A binder for this Rieske domain-containing protein from Bacillaceae had to solve a problem of mixed chemistry. The site, built largely from strands and loops, set aromatic and aliphatic side chains among charged groups and exposed backbone. Covering the nonpolar surface meant also providing partners for the polar groups buried along with it.

Target sequence: MIYSVCKTNDMKPGELKEIKVQGKRMVLCCTGESTFSAVSAICPHQAANLVDVKRLDGTIECLPNGQTGFVKCNEIIRCPRHGYEWDVNTGKALFQTDKLNIKSYKLEVEGEDVVIYM

The starting design, a 68-residue helical minibinder: SNMTLKELRDETRRLKKAGDLKGANKLAQIVVKQAKENERGPDAFEYFQVLIMTKRVVKELLEKAANQ

Structure prediction before any mutation:
């Protein structure tokens, strides 16, 4: 089934909001100019509500040259209770990756519509 | 590198106070490695907390450098 959840210009990069689709609570994330992701709103570790996060963030990654870089800007959601981080495009946790993933929903931009497939 | 949790925390605080971005970059590499090595062990949460602390320090120092 296909659900239109917003227009592409309803959100700016870095913004997120809670949506509910078929009774499932999700965080809709604007990751860039007309790019979006949708993940579960519930932190799997302690059921914290990820919508209490004010804004998408990035993370620090170690680069091959021995320096660090700030990467994945607007692609990281961070749990407000314990600071766990997920890549919103994949639902994969950046720490304890094989244990703490969140559900990522299939999403497409179709014209001016952001749609979720369930 | 085999730094203890105490050494990692103390060094992170020192580097923040000194404003030492180069040192914070080096420490972040050590912390990322040790947190990954320990993510399934009994101290996983403690290493994770150090990882968060170090990442915040690096981000803060990067932002400070960008504003100068």
């Amino acid at each position: 089934m296909i659900y239109s959840v917003c227009k592409t210009n309803d959100m700016k990069p870095g913004e997120l909001k809670e949506i509910k689709v078929q009774g499932k609570r999700m965080v809709l994330c604007c990751t860039g100019e007309s790019t979006f992701s949708a993940v579960s709103a519930i932190c799997p570790h302690q059921a914290a509500n990820l919508v209490d996060v004010k804004r998408l963030d990035g993370t620090i990654e170690c680069l091959p040259n021995g320096q660090t870089g700030f990467v994945k800007c607007n692609e990281i959601i961070r749990c407000p209770r314990h600071g766990y981080e997920w890549d919103v495009n994949t639902g994969k946790a950046l720490f304890q990756t094989d244990k703490l993933n969140i559900k990522s929903y299939k999403l497409e931009v179709e014209g001016e519509d952001v749609v979720i497939y369930m | 590198s085999n730094m203890t949790l105490k050494e990692l925390r103390d060094e992170t605080r020192r580097l923040k106070k000194a404003g030492d971005l180069k040192g914070a970059n080096k420490l972040a590499q050590i912390v990322v490695k040790q947190a990954k090595e320990n993510e399934r062990g009994p101290d996983a949460f403690e290493y994770f907390q150090v990882l968060i602390m170090t990442k915040r320090v690096v981000k803060e120092l990067l932002e400070k450098a960008a504003n100068q």

All structures and binding effects here were computed rather than measured, and they may be mistaken. Every substitution was in the binder, and each mutant was compared with the baseline, the best design up to that point.

## Mutant 1

The substitutions F45→H, L51→V and V58→L all fell in helix 3. F45 had rested against target H82 and V58 against target I60, while L51 only grazed target F95. In silico, the combination lowered affinity for the target.

No reliable binding pose emerged. Reshaping three hydrophobic side chains may have spoiled the fit of the helix, but their effects could not be separated. The starting design remained the baseline.

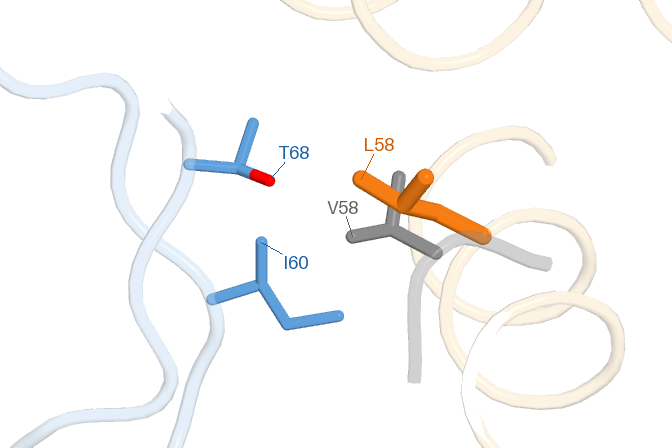
V58→L beside target I60 and T68, with the old side chain gray, the new one orange and target residues blue. These views use one predicted model apiece and draw its polar contacts as dashes; the text goes by what most predictions agree on, which may be fewer bonds.

## Mutant 2

E39→A shortened a loop residue that had lain against target F95 and Q96 and hydrogen-bonded to Q96, with backbone groups on both sides taking part. Per the model, this probably weakened binding.

The mutant could not be placed with confidence and was dropped. Alanine kept the backbone groups, so the loss suggested that glutamate's longer side chain helped hold the loop against the target.

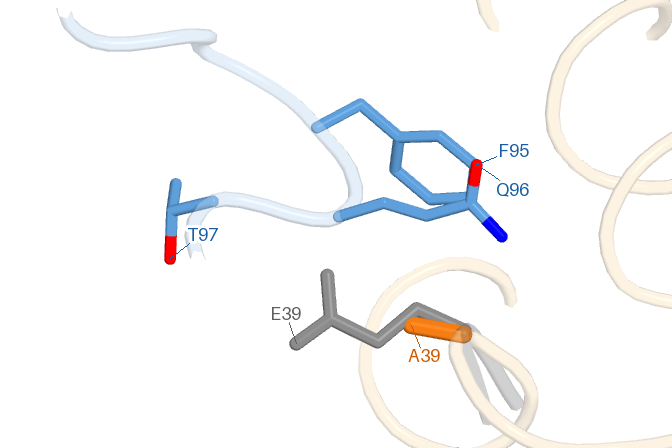
E39→A with target F95, Q96 and T97.

## Mutant 3

F48→I replaced a ring that had nestled among target G83, Y84 and F95. Predicted recognition of the target was poorer than in the baseline.

The binding geometry became uncertain, and F48 stayed. Since isoleucine is also hydrophobic, shape was the likelier problem: it branches at the beta carbon, close to the backbone, which restricts how it can sit on a helix and reach into a patch.

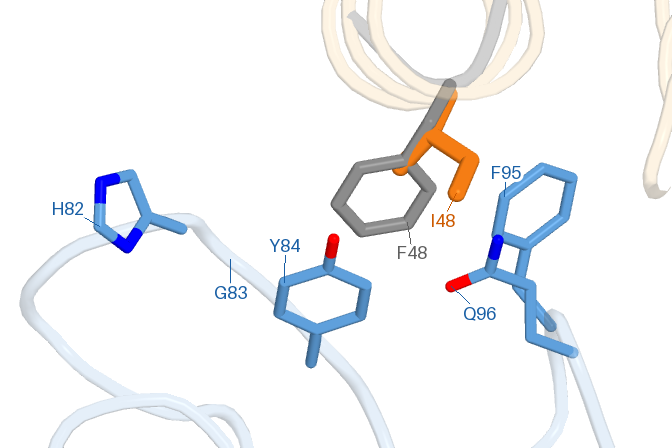
F48→I, overlaid on the earlier design's pose, with target H82, G83, Y84 and F95.

## Mutant 4

A44→D and I52→F altered two marginal contacts, A44 with target F95 and Q96, and I52 with target H82 and G83. With both in place, the baseline was expected to remain the better binder.

The model found no convincing arrangement, and neither was kept. Aspartate may have put a charge too near the F95 ring, or phenylalanine may have crowded the target backbone.

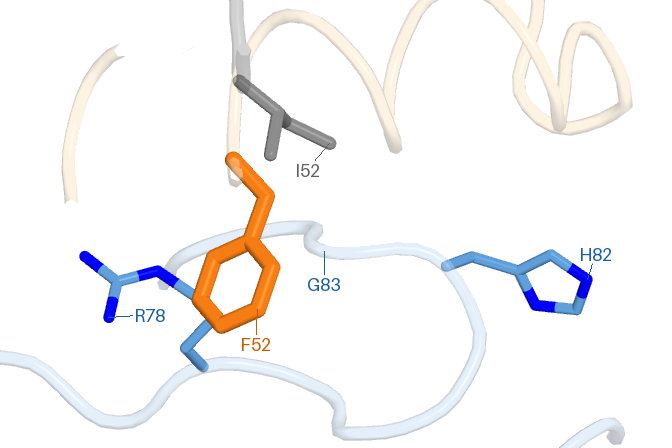
I52→F near target R78, H82 and G83.

## Mutant 5

N25→T came with Q49→S. N25, in helix 2, had touched and hydrogen-bonded to target T68, whereas Q49 just brushed target H82. In silico, the pair reduced affinity.

Both were discarded, and there was no dependable complex to inspect. The new residues could still form hydrogen bonds, but their hydroxyls sat close to the binder's backbone and perhaps fell short of the target.

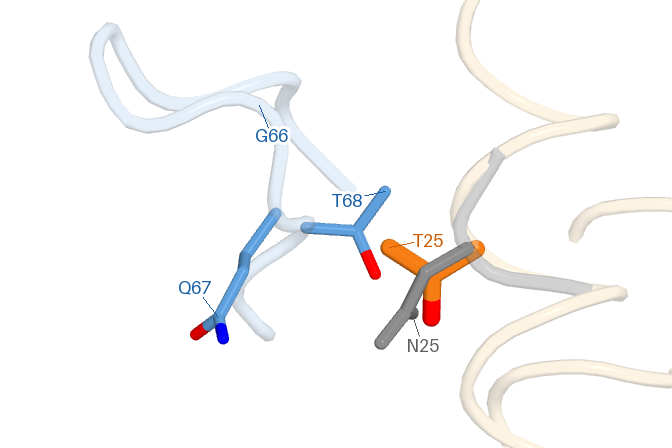
N25→T, superimposed on the earlier design's pose, with target G66, Q67 and T68.

## Mutant 6

A35→L enlarged a residue at the fringe of target F95, and E39→D shortened the loop residue that engaged target F95 and Q96. Per the model, affinity probably fell.

The pose was unresolved and the baseline stood. Aspartate preserved the charge with one methylene less, so the result agreed with a need for length at position 39, although crowding by leucine could also have explained it.

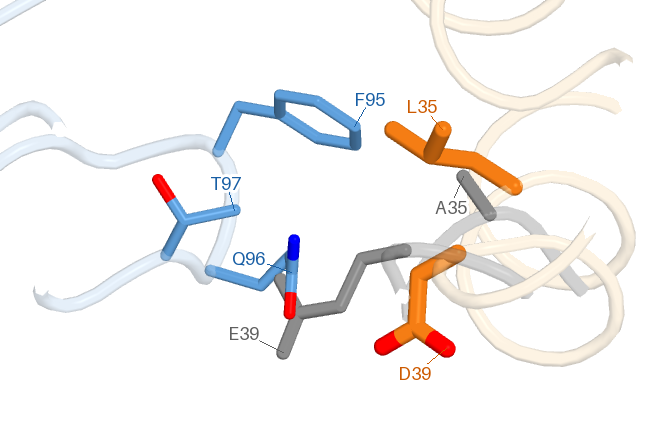
E39→D and A35→L with target F95, Q96 and T97.

## Mutant 7

This mutant combined A44→G, I52→L and K55→D. The first two positions made only glancing contacts, but K55 had hydrogen-bonded to target T59, leaned on I60 and formed a salt bridge with E85. Computed recognition was poorer than in the baseline.

No trustworthy pose was obtained, and the set was rejected. Charge reversal was a plausible cause, since it would confront target E85 with another carboxylate; glycine might also have loosened the helix.

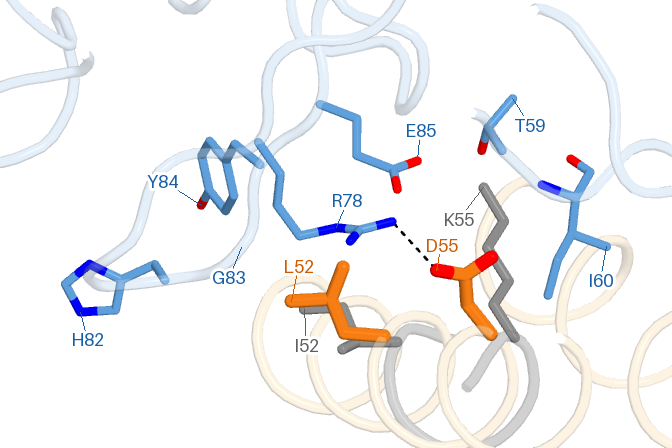
K55→D and I52→L with target T59, I60, G83 and E85.

## Mutant 8

A35→H changed only the helix 2 alanine that skimmed target F95. With histidine there, the baseline was predicted to be the stronger binder.

The model could not settle on a complex, and alanine was retained. Together with the leucine mutant, this suggested little room at position 35. A residue with scant target contact does not necessarily border empty space.

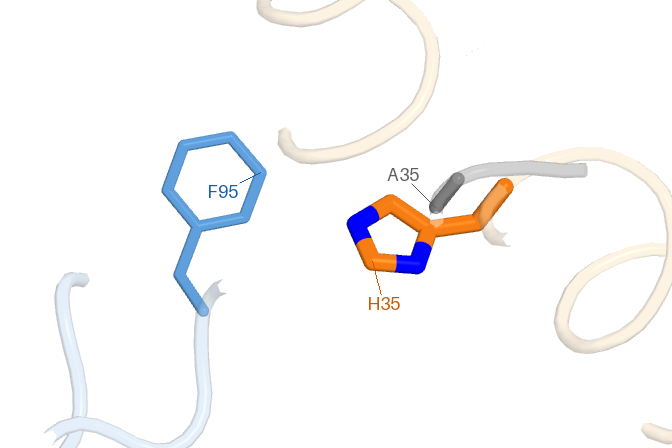
A35→H next to target F95.

## Mutant 9

F45→Y, F48→T and K59→I were made together. F45 had contacted target H82, and F48 the patch of G83, Y84 and F95; K59 had paired with target D57 and lain against F70. In silico, affinity decreased.

The mutant lacked a credible pose and was set aside. Threonine brought beta branching back to position 48, and isoleucine removed the charge facing D57. Either could have mattered, leaving the tyrosine's effect unknown.

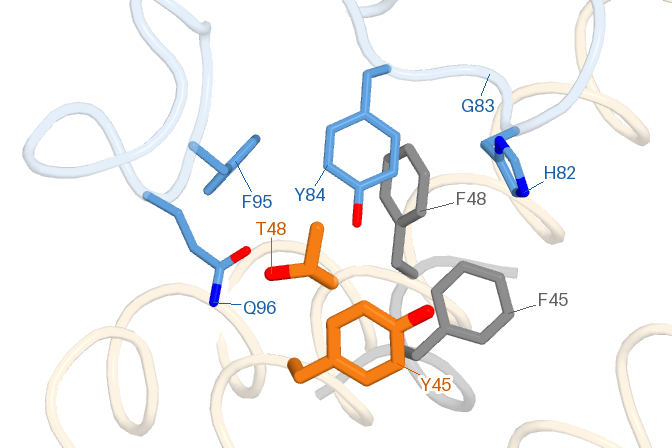
F48→T and F45→Y with target H82, G83, Y84 and F95.

## Mutant 10

N25→E changed the hydrogen-bonding partner of target T68, and I52→Q changed a residue that hardly reached target H82 and G83. Per the model, the pair probably boosted affinity.

E25 hydrogen-bonded to both the side chain and backbone of T68 and also touched target Q67. Q52 hydrogen-bonded to the backbone of G83. Elsewhere, binder V58 gained contact with T68, and Q29 moved its hydrogen bond from the backbone of target G66 to that of L63. Long polar side chains apparently suited these exposed backbone groups, though neither substitution could be credited alone. This mutant became the baseline.

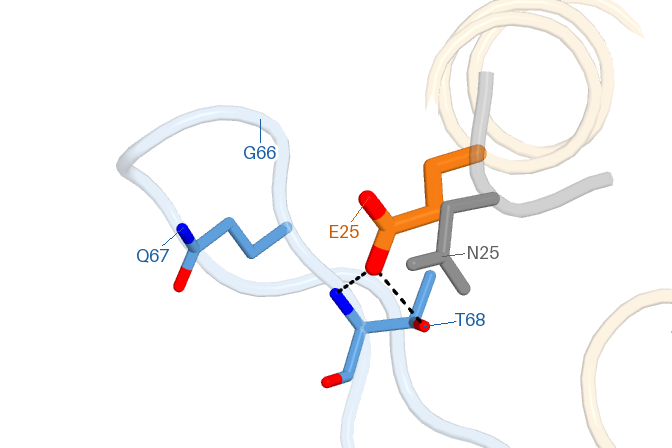
N25→E with target G66, Q67 and T68.

## Mutant 11

A44→W, F48→G and K55→M altered the slight contact with target F95 and Q96, the ring against target G83, Y84 and F95, and the salt bridge to target E85, respectively. Predicted recognition was far poorer than in the baseline.

No well-defined complex remained, and none was adopted. Glycine presumably left the aromatic patch uncovered, methionine could not pair with a carboxylate, and tryptophan may have been too bulky.

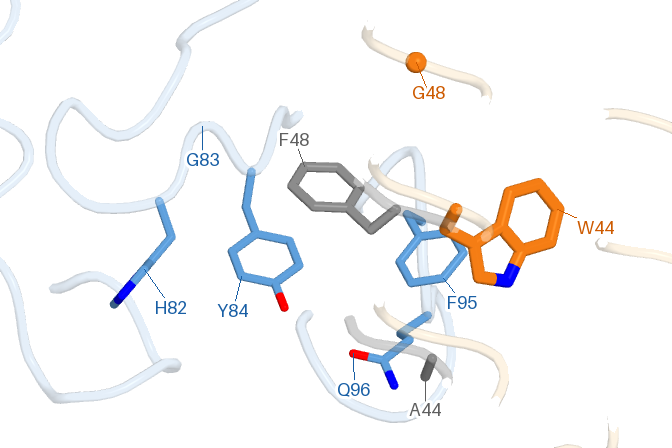
F48→G and A44→W, laid over the earlier design's pose, with target Y84, F95 and Q96.

## Mutant 12

K59→R exchanged one positive side chain for another. In the current baseline, K59 lay against target I60 and F70 without the D57 salt bridge seen at the start. With arginine, the mutant was predicted to outperform the baseline by a wide margin.

R59 kept both nonpolar contacts and formed the salt bridge with target D57, despite approaching the like charge of target R78. Its longer reach and broad guanidinium group probably let it satisfy the carboxylate while still covering the hydrophobic surface. It was carried forward.

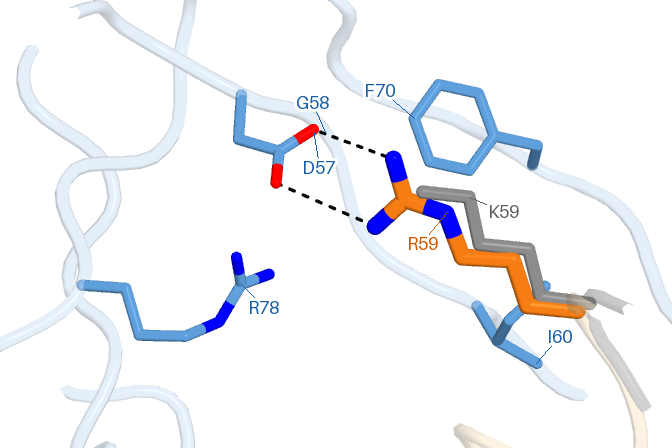
K59→R with target D57, I60, F70 and R78.

## Mutant 13

E25→T, A44→Y and R59→E replaced the partner of target T68, the small residue near target F95 and Q96, and the partner of target D57. In silico, affinity dropped sharply.

The binder's placement was unreliable, so the baseline was kept. Glutamate at 59 would be repelled by D57, and nearby target R78 seemingly offered no rescue. A shorter residue at 25 and a bulkier one at 44 may have added to the loss.

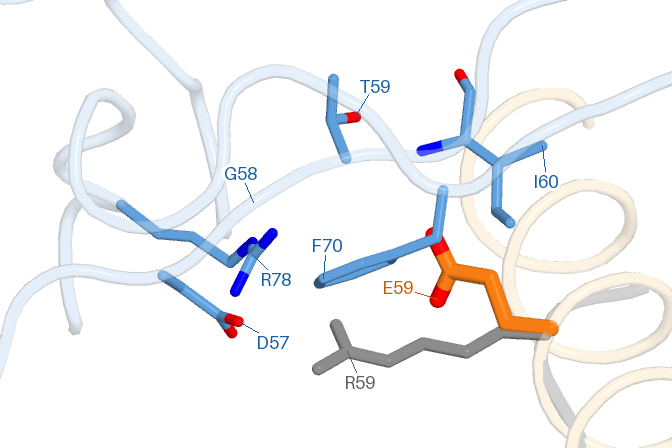
R59→E, overlaid on the earlier design's pose, with target D57, I60, F70 and R78.

## Mutant 14

A28→G and A44→G removed methyl groups that grazed target C62 and target F95 and Q96, respectively, while K55→R replaced the lysine engaging target T59, I60 and E85. Per the model, binding probably weakened greatly.

The pose shifted. R55 bridged target D57 and E85, hydrogen-bonded to the G58 backbone and spread toward F70 and the positive R78. The glycines made only faint contacts, and binder E25 lost its earlier grip on T68, gaining instead a bond through its own backbone. The shift, or helices loosened by glycine, may have outweighed arginine's added contacts. The mutant was rejected.

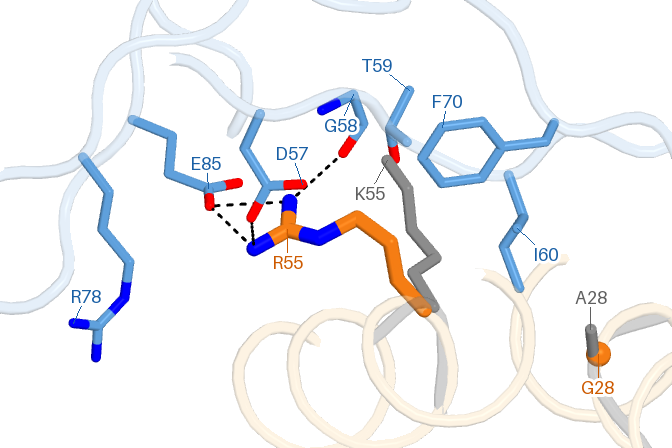
K55→R and A28→G, with the old binder laid onto the new pose, near target D57, G58, I60 and E85.

## Mutant 15

L62→R replaced a helix 3 leucine that scarcely met target I60 and T68. Modelled recognition was poorer than in the baseline.

R62 hydrogen-bonded to the backbone of T68 and rested against target G69. These new contacts did not explain the decline, and leucine stayed.

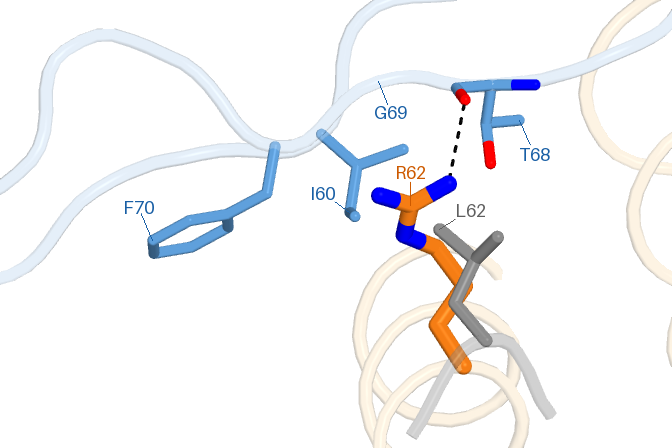
L62→R with target I60, T68, G69 and F70.

## Mutant 16

F45→G removed a ring lying against target H82 and Y84, and F48→Y added a hydroxyl to the ring against target G83, Y84 and F95. The baseline was expected to be much the better binder.

Y48 kept those contacts and hydrogen-bonded to the backbones of target G83 and E85. Binder A44 gained contact with F95 and Q52 bonded to E85, but G45 made only slight contact with Y84. Losing the ring at 45 was the likelier cost, though tyrosine was not tested alone. Neither was kept.

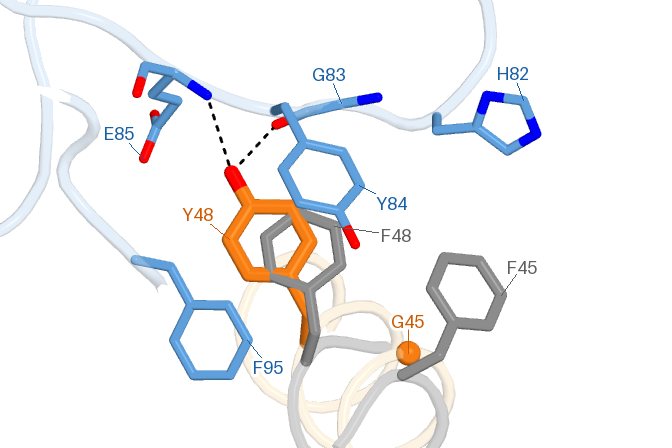
F48→Y and F45→G with target H82, G83, Y84, E85 and F95.

## Mutant 17

A28→L, F48→L and L62→R were combined. A28 had just brushed target C62, F48 had covered target G83, Y84 and F95, and L62 had skirted target I60 and T68. In silico, the set raised affinity, and it became the baseline.

L28 settled against target C62 as binder V32 lost that contact. L48 covered the same patch as phenylalanine, and R62 hydrogen-bonded to the side chain and backbone of T68 while touching G69. Binder A44 met F95, Q49 bonded to the H82 backbone, and Q52 bonded to E85. Because L62→R alone had been predicted to weaken binding, the gain probably came from the leucines or from the combination. Leucine, branching farther out than isoleucine, may have let helix 3 seat more closely.

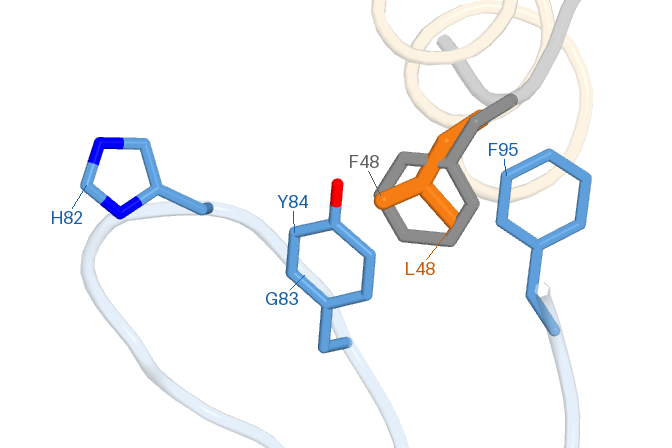
F48→L with target H82, G83, Y84 and F95.

## The resulting design and the target's preferences

Mutant 17 was the best design overall, with a confidently modelled interface and far better predicted binding than the start. It carried N25→E, A28→L, F48→L, I52→Q, K59→R and L62→R.

Final sequence: SNMTLKELRDETRRLKKAGDLKGAEKLLQIVVKQAKENERGPDAFEYLQVLQMTKRVVRELREKAANQ

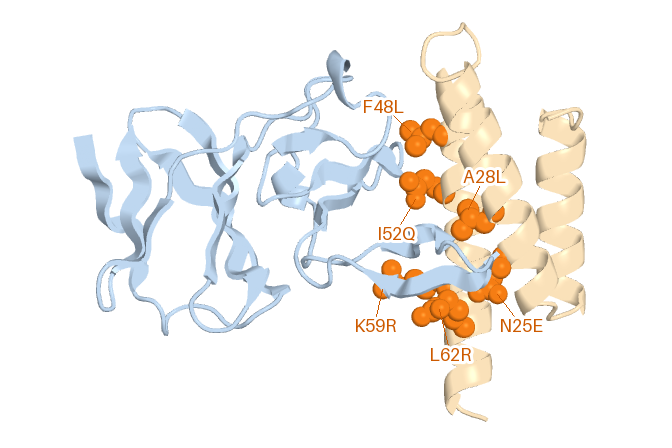
The whole final complex, with the target pale blue, the binder pale orange and side chains that differ from the start as orange spheres.

The predictions favored nonpolar cover for the target's H82, Y84 and F95 region, supplied by phenylalanine at binder position 45 and leucine or phenylalanine at 48. Binder L28 and V58 covered target C62 and I60. Positive side chains faced the target's acids: R59, the clearest single gain, with D57, K55 with E85, and R40 with D98. Long polar residues reached the target backbone, E25 at T68, E39 at Q96 and Q52 at G83. R62 was favored only in combination.

The predictions argued against shortening E39, enlarging A35 or placing a beta-branched residue at 48. Less certainly, since these came with other substitutions, they disfavored replacing A44, introducing glycine into the helices, putting threonine at 25, and removing or reversing the positive charges at 55 and 59.